# Tuning a nanobody against the LeuA allosteric domain

The starting design is a 112-residue nanobody set against helices, strands and loops of its target, a Bacillota protein containing the allosteric (dimerisation) domain of 2-isopropylmalate synthase LeuA.

Target: MNVESMESYLKKIRSVQGCKVVLDDQENIEEIHIVSDLKRNPKQILRDIEAILISEFDVTIDYKKVSIAQIKSDVIQNDGDPRLKLKSLEFNNNDSNVEVRVVLEKSGQAYESSMSGVNTSSNINRILGNTVLRAVENHCEIEDVFVFEDARKVSLSNVEIMVVSISSRYNGREEVYTGSAKIGSDPREALARATMDAINRHILQLTN

Starting binder: EVQLVESGGGLVQAGGSLRLSCVASGIEIYLHYLAWYRQPPGNERDWVATIVRDSTKYADSVKGRFTVSRDNAKNTLYLQMNSLEPEDTATYYCWDRILNIWGQGTLVTVSS

Predicted complex (target, then binder):
Amino acid sequence: MNVESMESYLKKIRSVQGCKVVLDDQENIEEIHIVSDLKRNPKQILRDIEAILISEFDVTIDYKKVSIAQIKSDVIQNDGDPRLKLKSLEFNNNDSNVEVRVVLEKSGQAYESSMSGVNTSSNINRILGNTVLRAVENHCEIEDVFVFEDARKVSLSNVEIMVVSISSRYNGREEVYTGSAKIGSDPREALARATMDAINRHILQLTN
Amino acid sequence: EVQLVESGGGLVQAGGSLRLSCVASGIEIYLHYLAWYRQPPGNERDWVATIVRDSTKYADSVKGRFTVSRDNAKNTLYLQMNSLEPEDTATYYCWDRILNIWGQGTLVTVSS
């Protein structure tokens, strides 16, 4: 069994940007690590992996041995904008769990956060929104001020828009902020940008 | 229905200990961002402690006296409170940030 050959075939899968196959002492597949962009559902990538391993190598794989990291870096580049910018999103998926990592940037300095939860479509939005807010809180040096409330897709004039609501609990006052972003190829990126839109102008008041 | 239910509060003398529990139902919380808050009578809710995966963080007022933990098999968040002081008197709440849900609270009264 040739690991380099497996990796070569797996790298040809659409959206896959890298992979590593690890064998155990008996030359059985122990782990498969995939790096992909955000353009495809991880389950579709997994099905392609299974199909290639069966058809080209006559190998069946347990889903639990595959982890897929979906990464998008340099998401927003707005030169001269003094506000926090979304730098990267990362989703580390397995069968039952997802970990979301967000990096924000301001003036060359990075602010990072990660959160995890059960890997369902309903949870991913809440995990992502709160991960963005936690990274904002790290920048502001505050704790648990913002809470992701809700998100909804809205169609206007043939444009799909992600709309979010965020609540804040600061100095004993509750406030609600709203934000929006156009949905491009990935609703998850749009959710992150809408979350940033909701609070970005208020961040300046908190950091001064 | 998704619920967080706190228990373990009560009346205790200063210097005593209590362990609070927060049982989650309708969901599994084993990777969630979880926190304890407390609300002293007539005051706002104050942060007490947070647990995220293996990382814990504490408010300065409770550091060294309180310990937060989680039992994933029982789907339960704990707060061990030692060396209790009258200023610890409050209703204690657990919070799941991912779901944005709160428990109903459990009252702790510390007498001098």

All structures and binding changes here are computed, and none has been measured. Numbering is sequential along each chain and follows no antibody scheme.

In the binder's CDR3, Arg97 forms salt bridges with target Glu137 and Asp144, while Trp95, Ile98 and Asn100 also meet the surface. CDR1's Tyr33 and framework Tyr37 hydrogen-bond to the same Asp144. In CDR2, Arg53 pairs with target Glu99, and Lys57 with target Glu143.

Each mutant is made from, and compared with, the best binder so far, called the baseline.

## Mutant 1

Problem: Does Arg97→Phe sacrifice binding strength?

Solution: Yes, predicted strength falls. Besides its salt bridges, arginine hydrogen-bonds to target Asn130 and the Phe146 backbone. Phenylalanine can supply none of these bonds, which may explain why the mutant has no reliable placement.

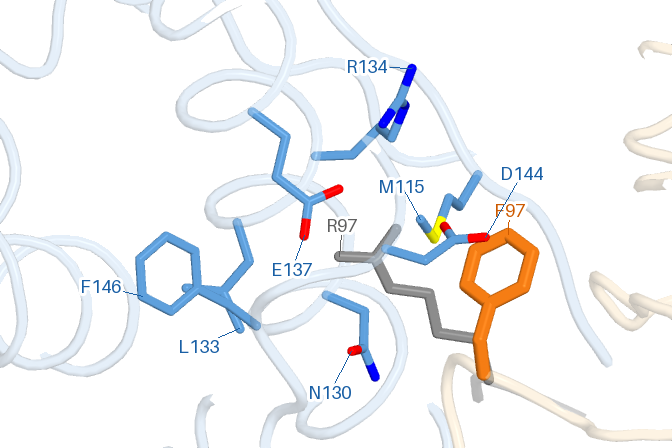
Arg97→Phe overlaid on the baseline pose, with the old side chain gray, the new one orange, and target residues including Glu137 and Asp144 blue. Dashes in these pictures mark polar contacts in a single prediction; the text follows the consensus of the predictions, so the two can differ.

## Mutant 2

Problem: In choosing designs to keep, should we expect Glu28→Asp + Lys57→Arg + Leu99→Phe to bind worse?

Solution: No, it is predicted to bind better and becomes the baseline. Phe99 rests against target Asn123, which leucine only grazes. Arg57 keeps the salt bridge to target Glu143, and Asp28 gives up a faint contact with target Val118. The larger ring may help, but no substitution can be credited alone.

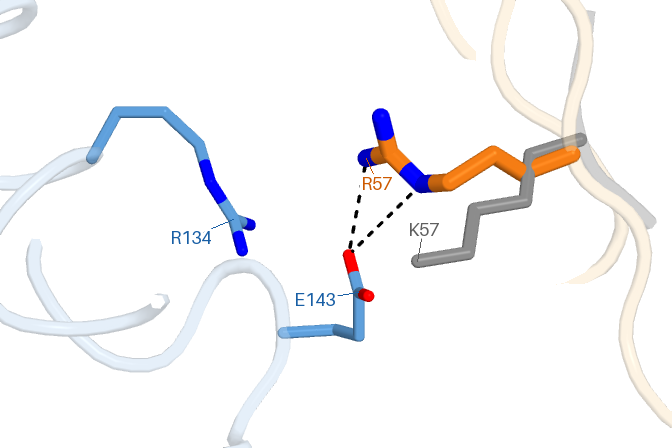
Lys57→Arg beside target Arg134 and Glu143.

## Mutant 3

Problem: Would Tyr33→Leu be preferred over the baseline?

Solution: No, the baseline is predicted to bind far better. Tyr33 lies against target Met115 and Arg134 and hydrogen-bonds to Asp144. Leucine's contacts are uncertain, but losing both ring and hydroxyl probably matters.

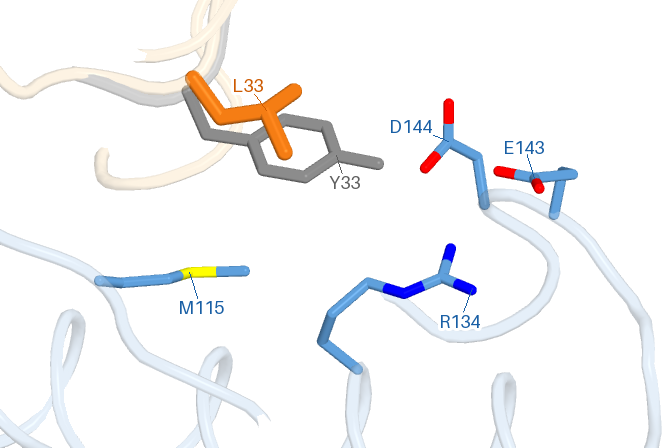
Tyr33→Leu overlaid on the baseline pose near target Met115, Arg134 and Asp144.

## Mutant 4

Problem: Would His32→Ser + Val52→Tyr + Arg53→Leu lose grip on the target?

Solution: Yes, its modelled grip loosens. In the baseline, His32 skims the target's Ser116–Val118 strand, Val52 has no steady partner, and Arg53 hydrogen-bonds to target Ser116. Leucine cannot keep that bond, a possible cause, though the new pose is uncertain.

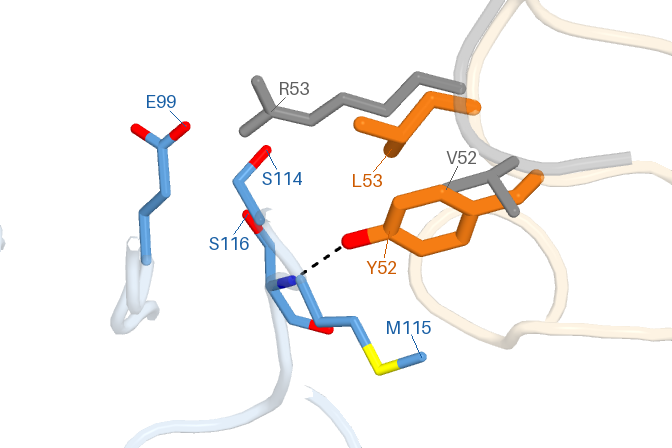
Val52→Tyr + Arg53→Leu near target Glu99, Ser114 and Ser116.

## Mutant 5

Problem: What does His32→Arg + Leu34→Phe + Arg57→Lys do to affinity?

Solution: It greatly reduces predicted affinity. His32 contributes little contact, Leu34 nothing steady, and lysine at 57 reaches target Glu143 in the starting design. With no dependable new pose, the contacts do not explain the loss.

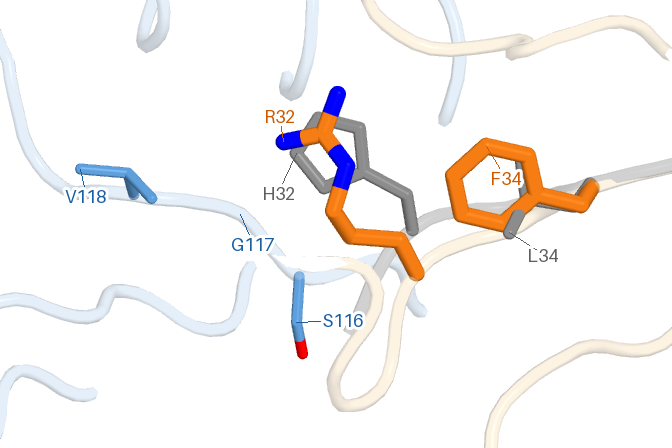
His32→Arg + Leu34→Phe overlaid on the baseline pose near target Ser116, Gly117 and Val118.

## Mutant 6

Problem: Does Tyr33→Gln sacrifice binding strength?

Solution: Yes, computed strength drops. Glutamine can donate a hydrogen bond but lacks the broad ring that meets target Met115 and Arg134. Its placement is unresolved, and polarity alone seems insufficient here.

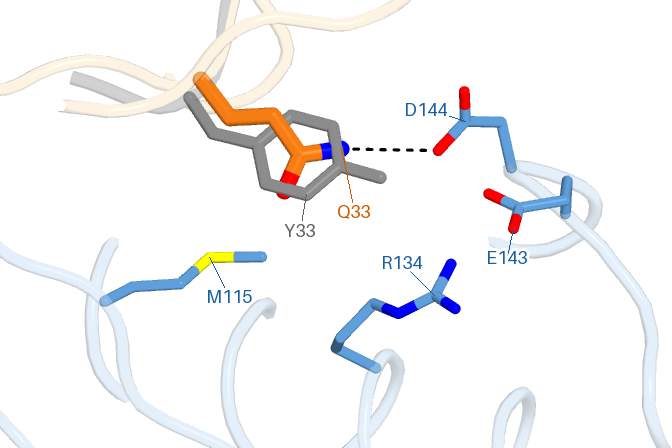
Tyr33→Gln near target Met115, Arg134 and Asp144.

## Mutant 7

Problem: Should Leu31→Gly + Ile98→Gln bind worse than the baseline?

Solution: Yes, it is predicted to bind far worse. Leu31 covers target Asn97, Ser116 and Gly117, while Ile98 leans on target Arg126 and Ile127. The mutant cannot be placed reliably. Removing one hydrophobic side chain and making the other polar plausibly weakens their packing.

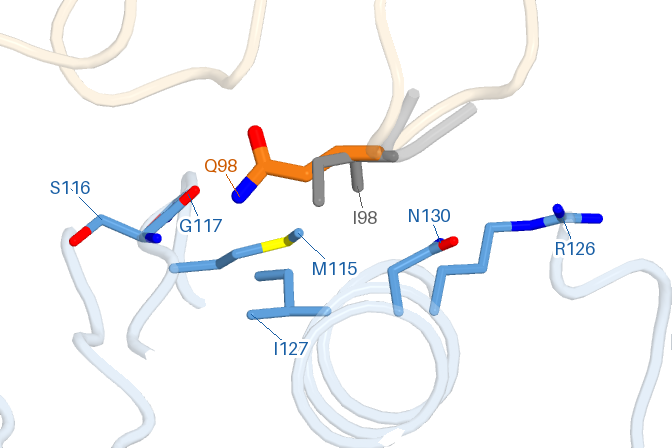
Ile98→Gln overlaid on the baseline pose near target Met115, Arg126 and Ile127.

## Mutant 8

Problem: Would Phe99→Leu + Asn100→Asp be the better choice for engaging the target?

Solution: No, the prediction strongly favors the baseline. There, Phe99 contacts target Asn123 and Asn100 contacts target Val147. The mutant, whose pose is unclear, removes a ring and adds a negative charge, and this pair alone cannot separate their effects.

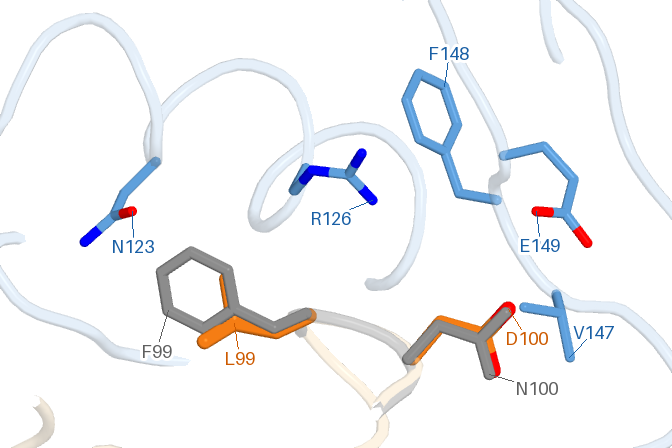
Phe99→Leu + Asn100→Asp overlaid on the baseline pose near target Asn123, Val147 and Glu149.

## Mutant 9

Problem: Would Asn100→Asp alone loosen the binder's grip?

Solution: Yes, the predicted grip loosens sharply, even with Phe99 retained. No trustworthy pose emerges, but aspartate would bring a charge beside the target's hydrophobic Val147 and acidic Glu149. Charge burial or repulsion is a reasonable suspect.

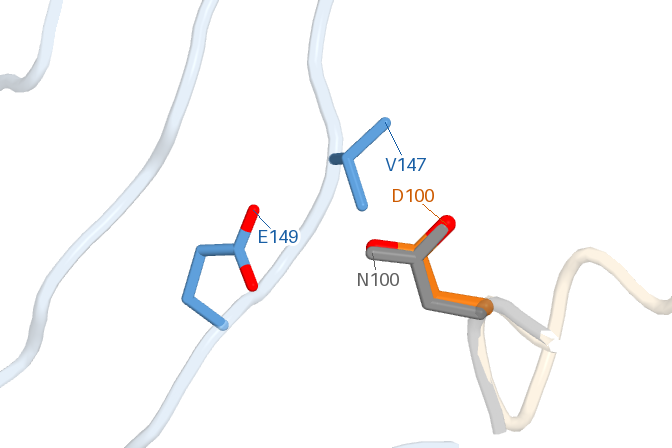
Asn100→Asp overlaid on the baseline pose near target Val147 and Glu149.

## Mutant 10

Problem: How does Leu31→Phe + Arg97→Thr + Asn100→Met affect affinity?

Solution: Computed affinity falls steeply. Threonine cannot reproduce Arg97's salt bridges to target Glu137 and Asp144, a likely cost. The new contacts are unknown, so altered packing at binder positions 31 and 100 may also contribute.

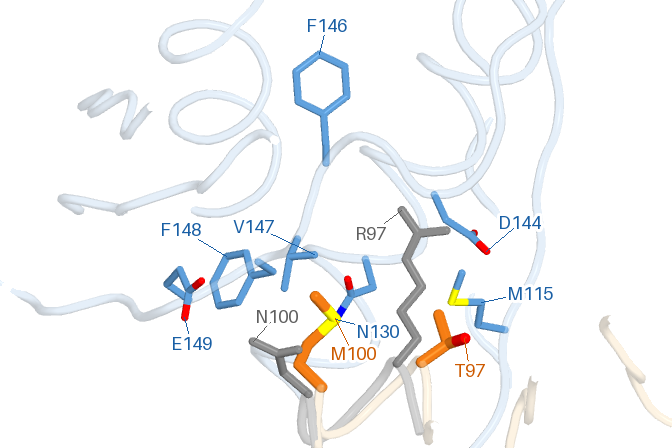
Arg97→Thr + Asn100→Met overlaid on the baseline pose near target Asn130, Asp144 and Val147.

## Mutant 11

Problem: Does Leu31→Gln sacrifice binding strength?

Solution: No, predicted strength is about the same, and the baseline stays. Glutamine keeps contact with target Asn97 and Gly117 and adds hydrogen bonds to Ser116. These may only repay the cost of taking a polar group out of water.

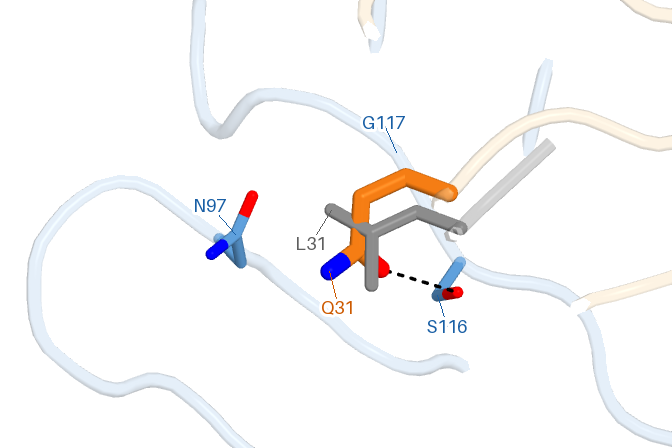
Leu31→Gln beside target Asn97, Ser116 and Gly117.

## Mutant 12

Problem: As we sort candidates, should Arg57→Tyr bind worse than the baseline?

Solution: Yes, weaker binding is predicted. Tyrosine finds no lasting partner, the salt bridge to target Glu143 disappears, and binder Arg53 loses its bond to target Ser116. A positive charge at 57 seems worthwhile despite the target's nearby Arg134.

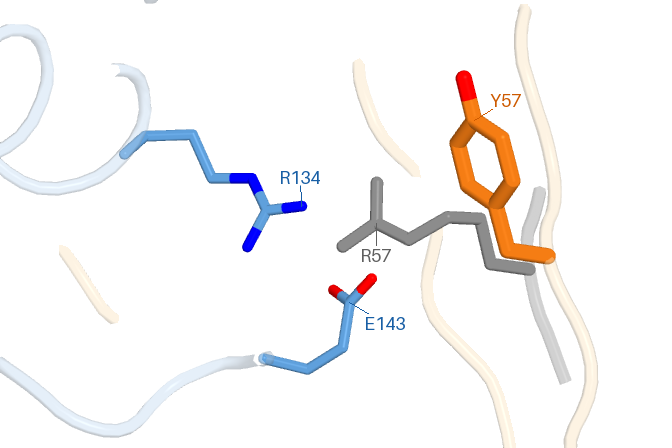
Arg57→Tyr near target Arg134 and Glu143.

## Mutant 13

Problem: Would His32→Asn + Tyr33→His + Ile98→Trp be preferred over the baseline?

Solution: No, the baseline is expected to bind far better. Histidine may fall short of tyrosine's partner, target Asp144, and tryptophan may crowd target Arg126 and Ile127, where isoleucine fits. Without a settled pose, both ideas remain tentative.

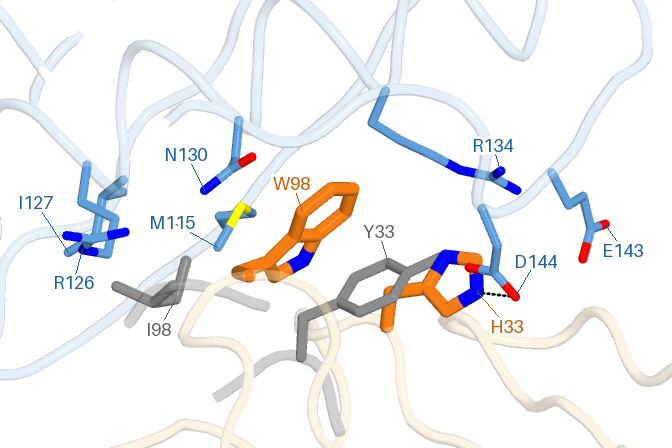
Tyr33→His + Ile98→Trp near target Arg126, Ile127 and Asp144.

## Mutant 14

Problem: If made, would Leu31→Tyr + Tyr33→Phe + Arg53→His lose grip?

Solution: Yes, its modelled grip is much looser. Phe33 lacks the hydroxyl that bonds to target Asp144, while the other substitutions alter residues touching target Ser116. Any could contribute, and the resulting arrangement is uncertain.

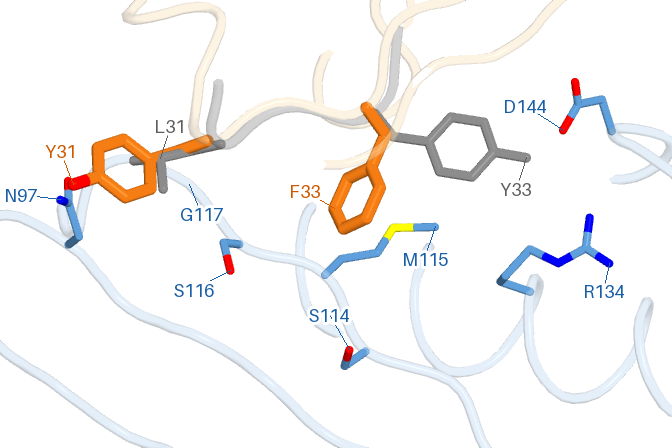
Leu31→Tyr + Tyr33→Phe overlaid on the baseline pose near target Asn97, Ser116 and Asp144.

## Mutant 15

Problem: What does Leu31→Pro + Arg97→Gly + Ile98→Met do to affinity?

Solution: It lowers predicted affinity severely. Glycine removes the side chain bridging target Glu137 and Asp144, proline may distort CDR1, and methionine may fit differently against target Ile127. No clear pose is available to distinguish these explanations.

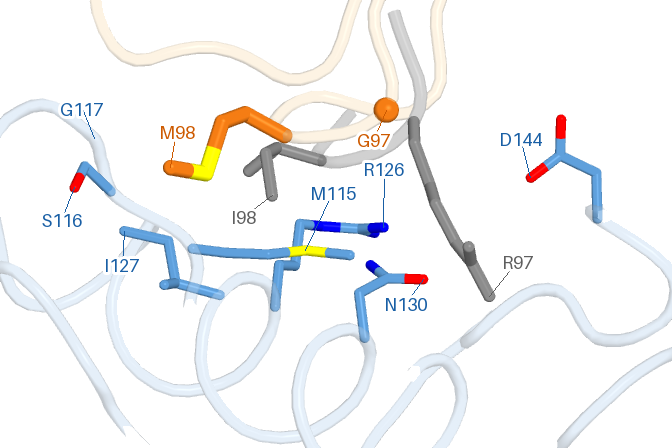
Arg97→Gly + Ile98→Met overlaid on the baseline pose near target Ile127, Asn130 and Asp144.

## Mutant 16

Problem: Does Ile29→Val + Tyr30→Arg sacrifice binding strength?

Solution: No, predicted strength improves, and both substitutions join the baseline. Neither position holds a steady target contact just before or after the change, and binder Arg97 loses its hydrogen bond to target Asn130. The contacts leave this gain unexplained.

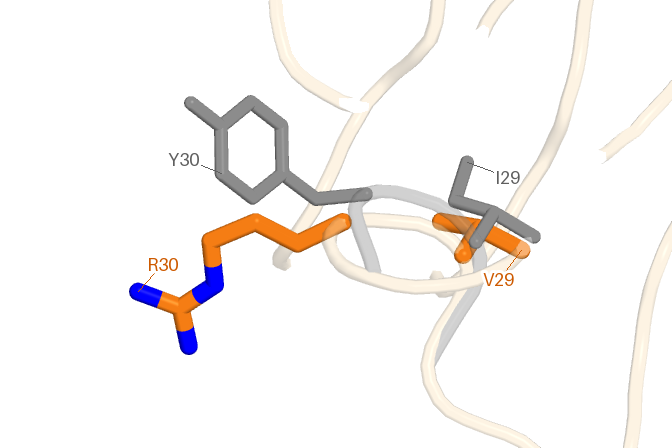
Ile29→Val + Tyr30→Arg, with no target residue close enough to draw.

## Mutant 17

Problem: In deciding what to keep, should we expect Val52→Asn to bind worse?

Solution: No, it is predicted to bind far better and is kept. Where valine has no steady partner, asparagine hydrogen-bonds to the backbone of target Ser114. Binder Trp47 and Arg53 gain packing against target Glu143 and Glu99 respectively, and binder Arg97 regains its bond to target Asn130. The small amide may anchor CDR2 and so settle the wider interface.

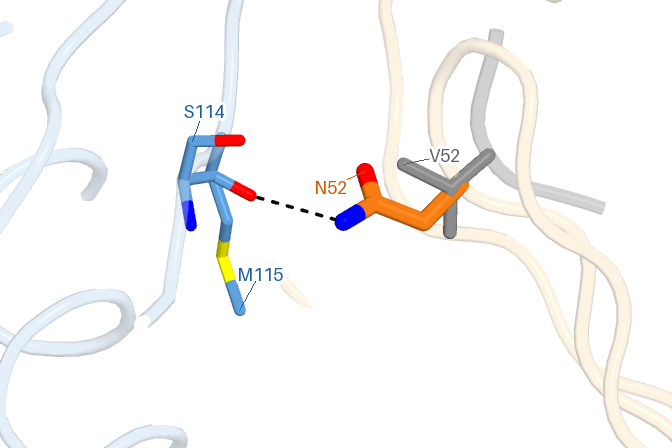
Val52→Asn beside target Ser114 and Met115.

## The resulting design

Mutant 17 is the best overall, with a confidently modelled interface and far better predicted binding than the start. It carries Glu28→Asp + Ile29→Val + Tyr30→Arg + Val52→Asn + Lys57→Arg + Leu99→Phe.

Final binder: EVQLVESGGGLVQAGGSLRLSCVASGIDVRLHYLAWYRQPPGNERDWVATINRDSTRYADSVKGRFTVSRDNAKNTLYLQMNSLEPEDTATYYCWDRIFNIWGQGTLVTVSS

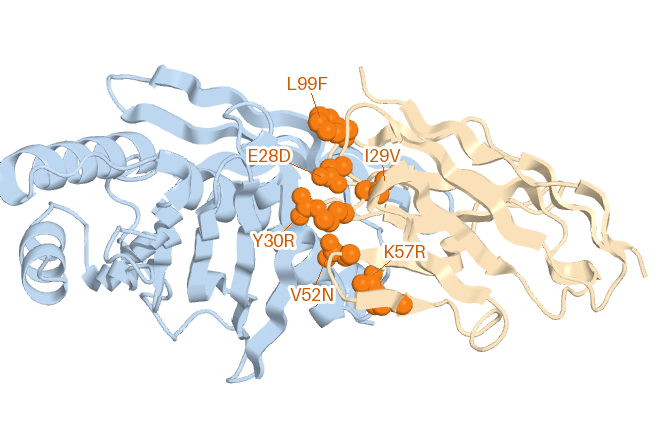
The final complex, with the target pale blue, the binder pale orange, and side chains that differ from the start as orange spheres.

## What this target wants

The predictions favor a binder that complements the target's acidic residues. That means arginine at 97 for target Glu137 and Asp144, tyrosine at 33 for packing and a bond to Asp144, and a positive side chain at 57 for Glu143. Binder Tyr37 and Trp95 also meet target Asp144, though neither is varied here.

Along the target's Ser114–Gly117 strand, they favor asparagine at binder position 52 and accept leucine or glutamine at 31. The binder's hydrogen-bonding Arg53, hydrophobic Ile98 and aromatic Phe99 look worth keeping, as does the Val29 and Arg30 pair, although that evidence comes only from combined substitutions.

The predictions argue against replacing Arg97 or Tyr33, removing the positive charge at 57, or putting aspartate in place of the neutral Asn100.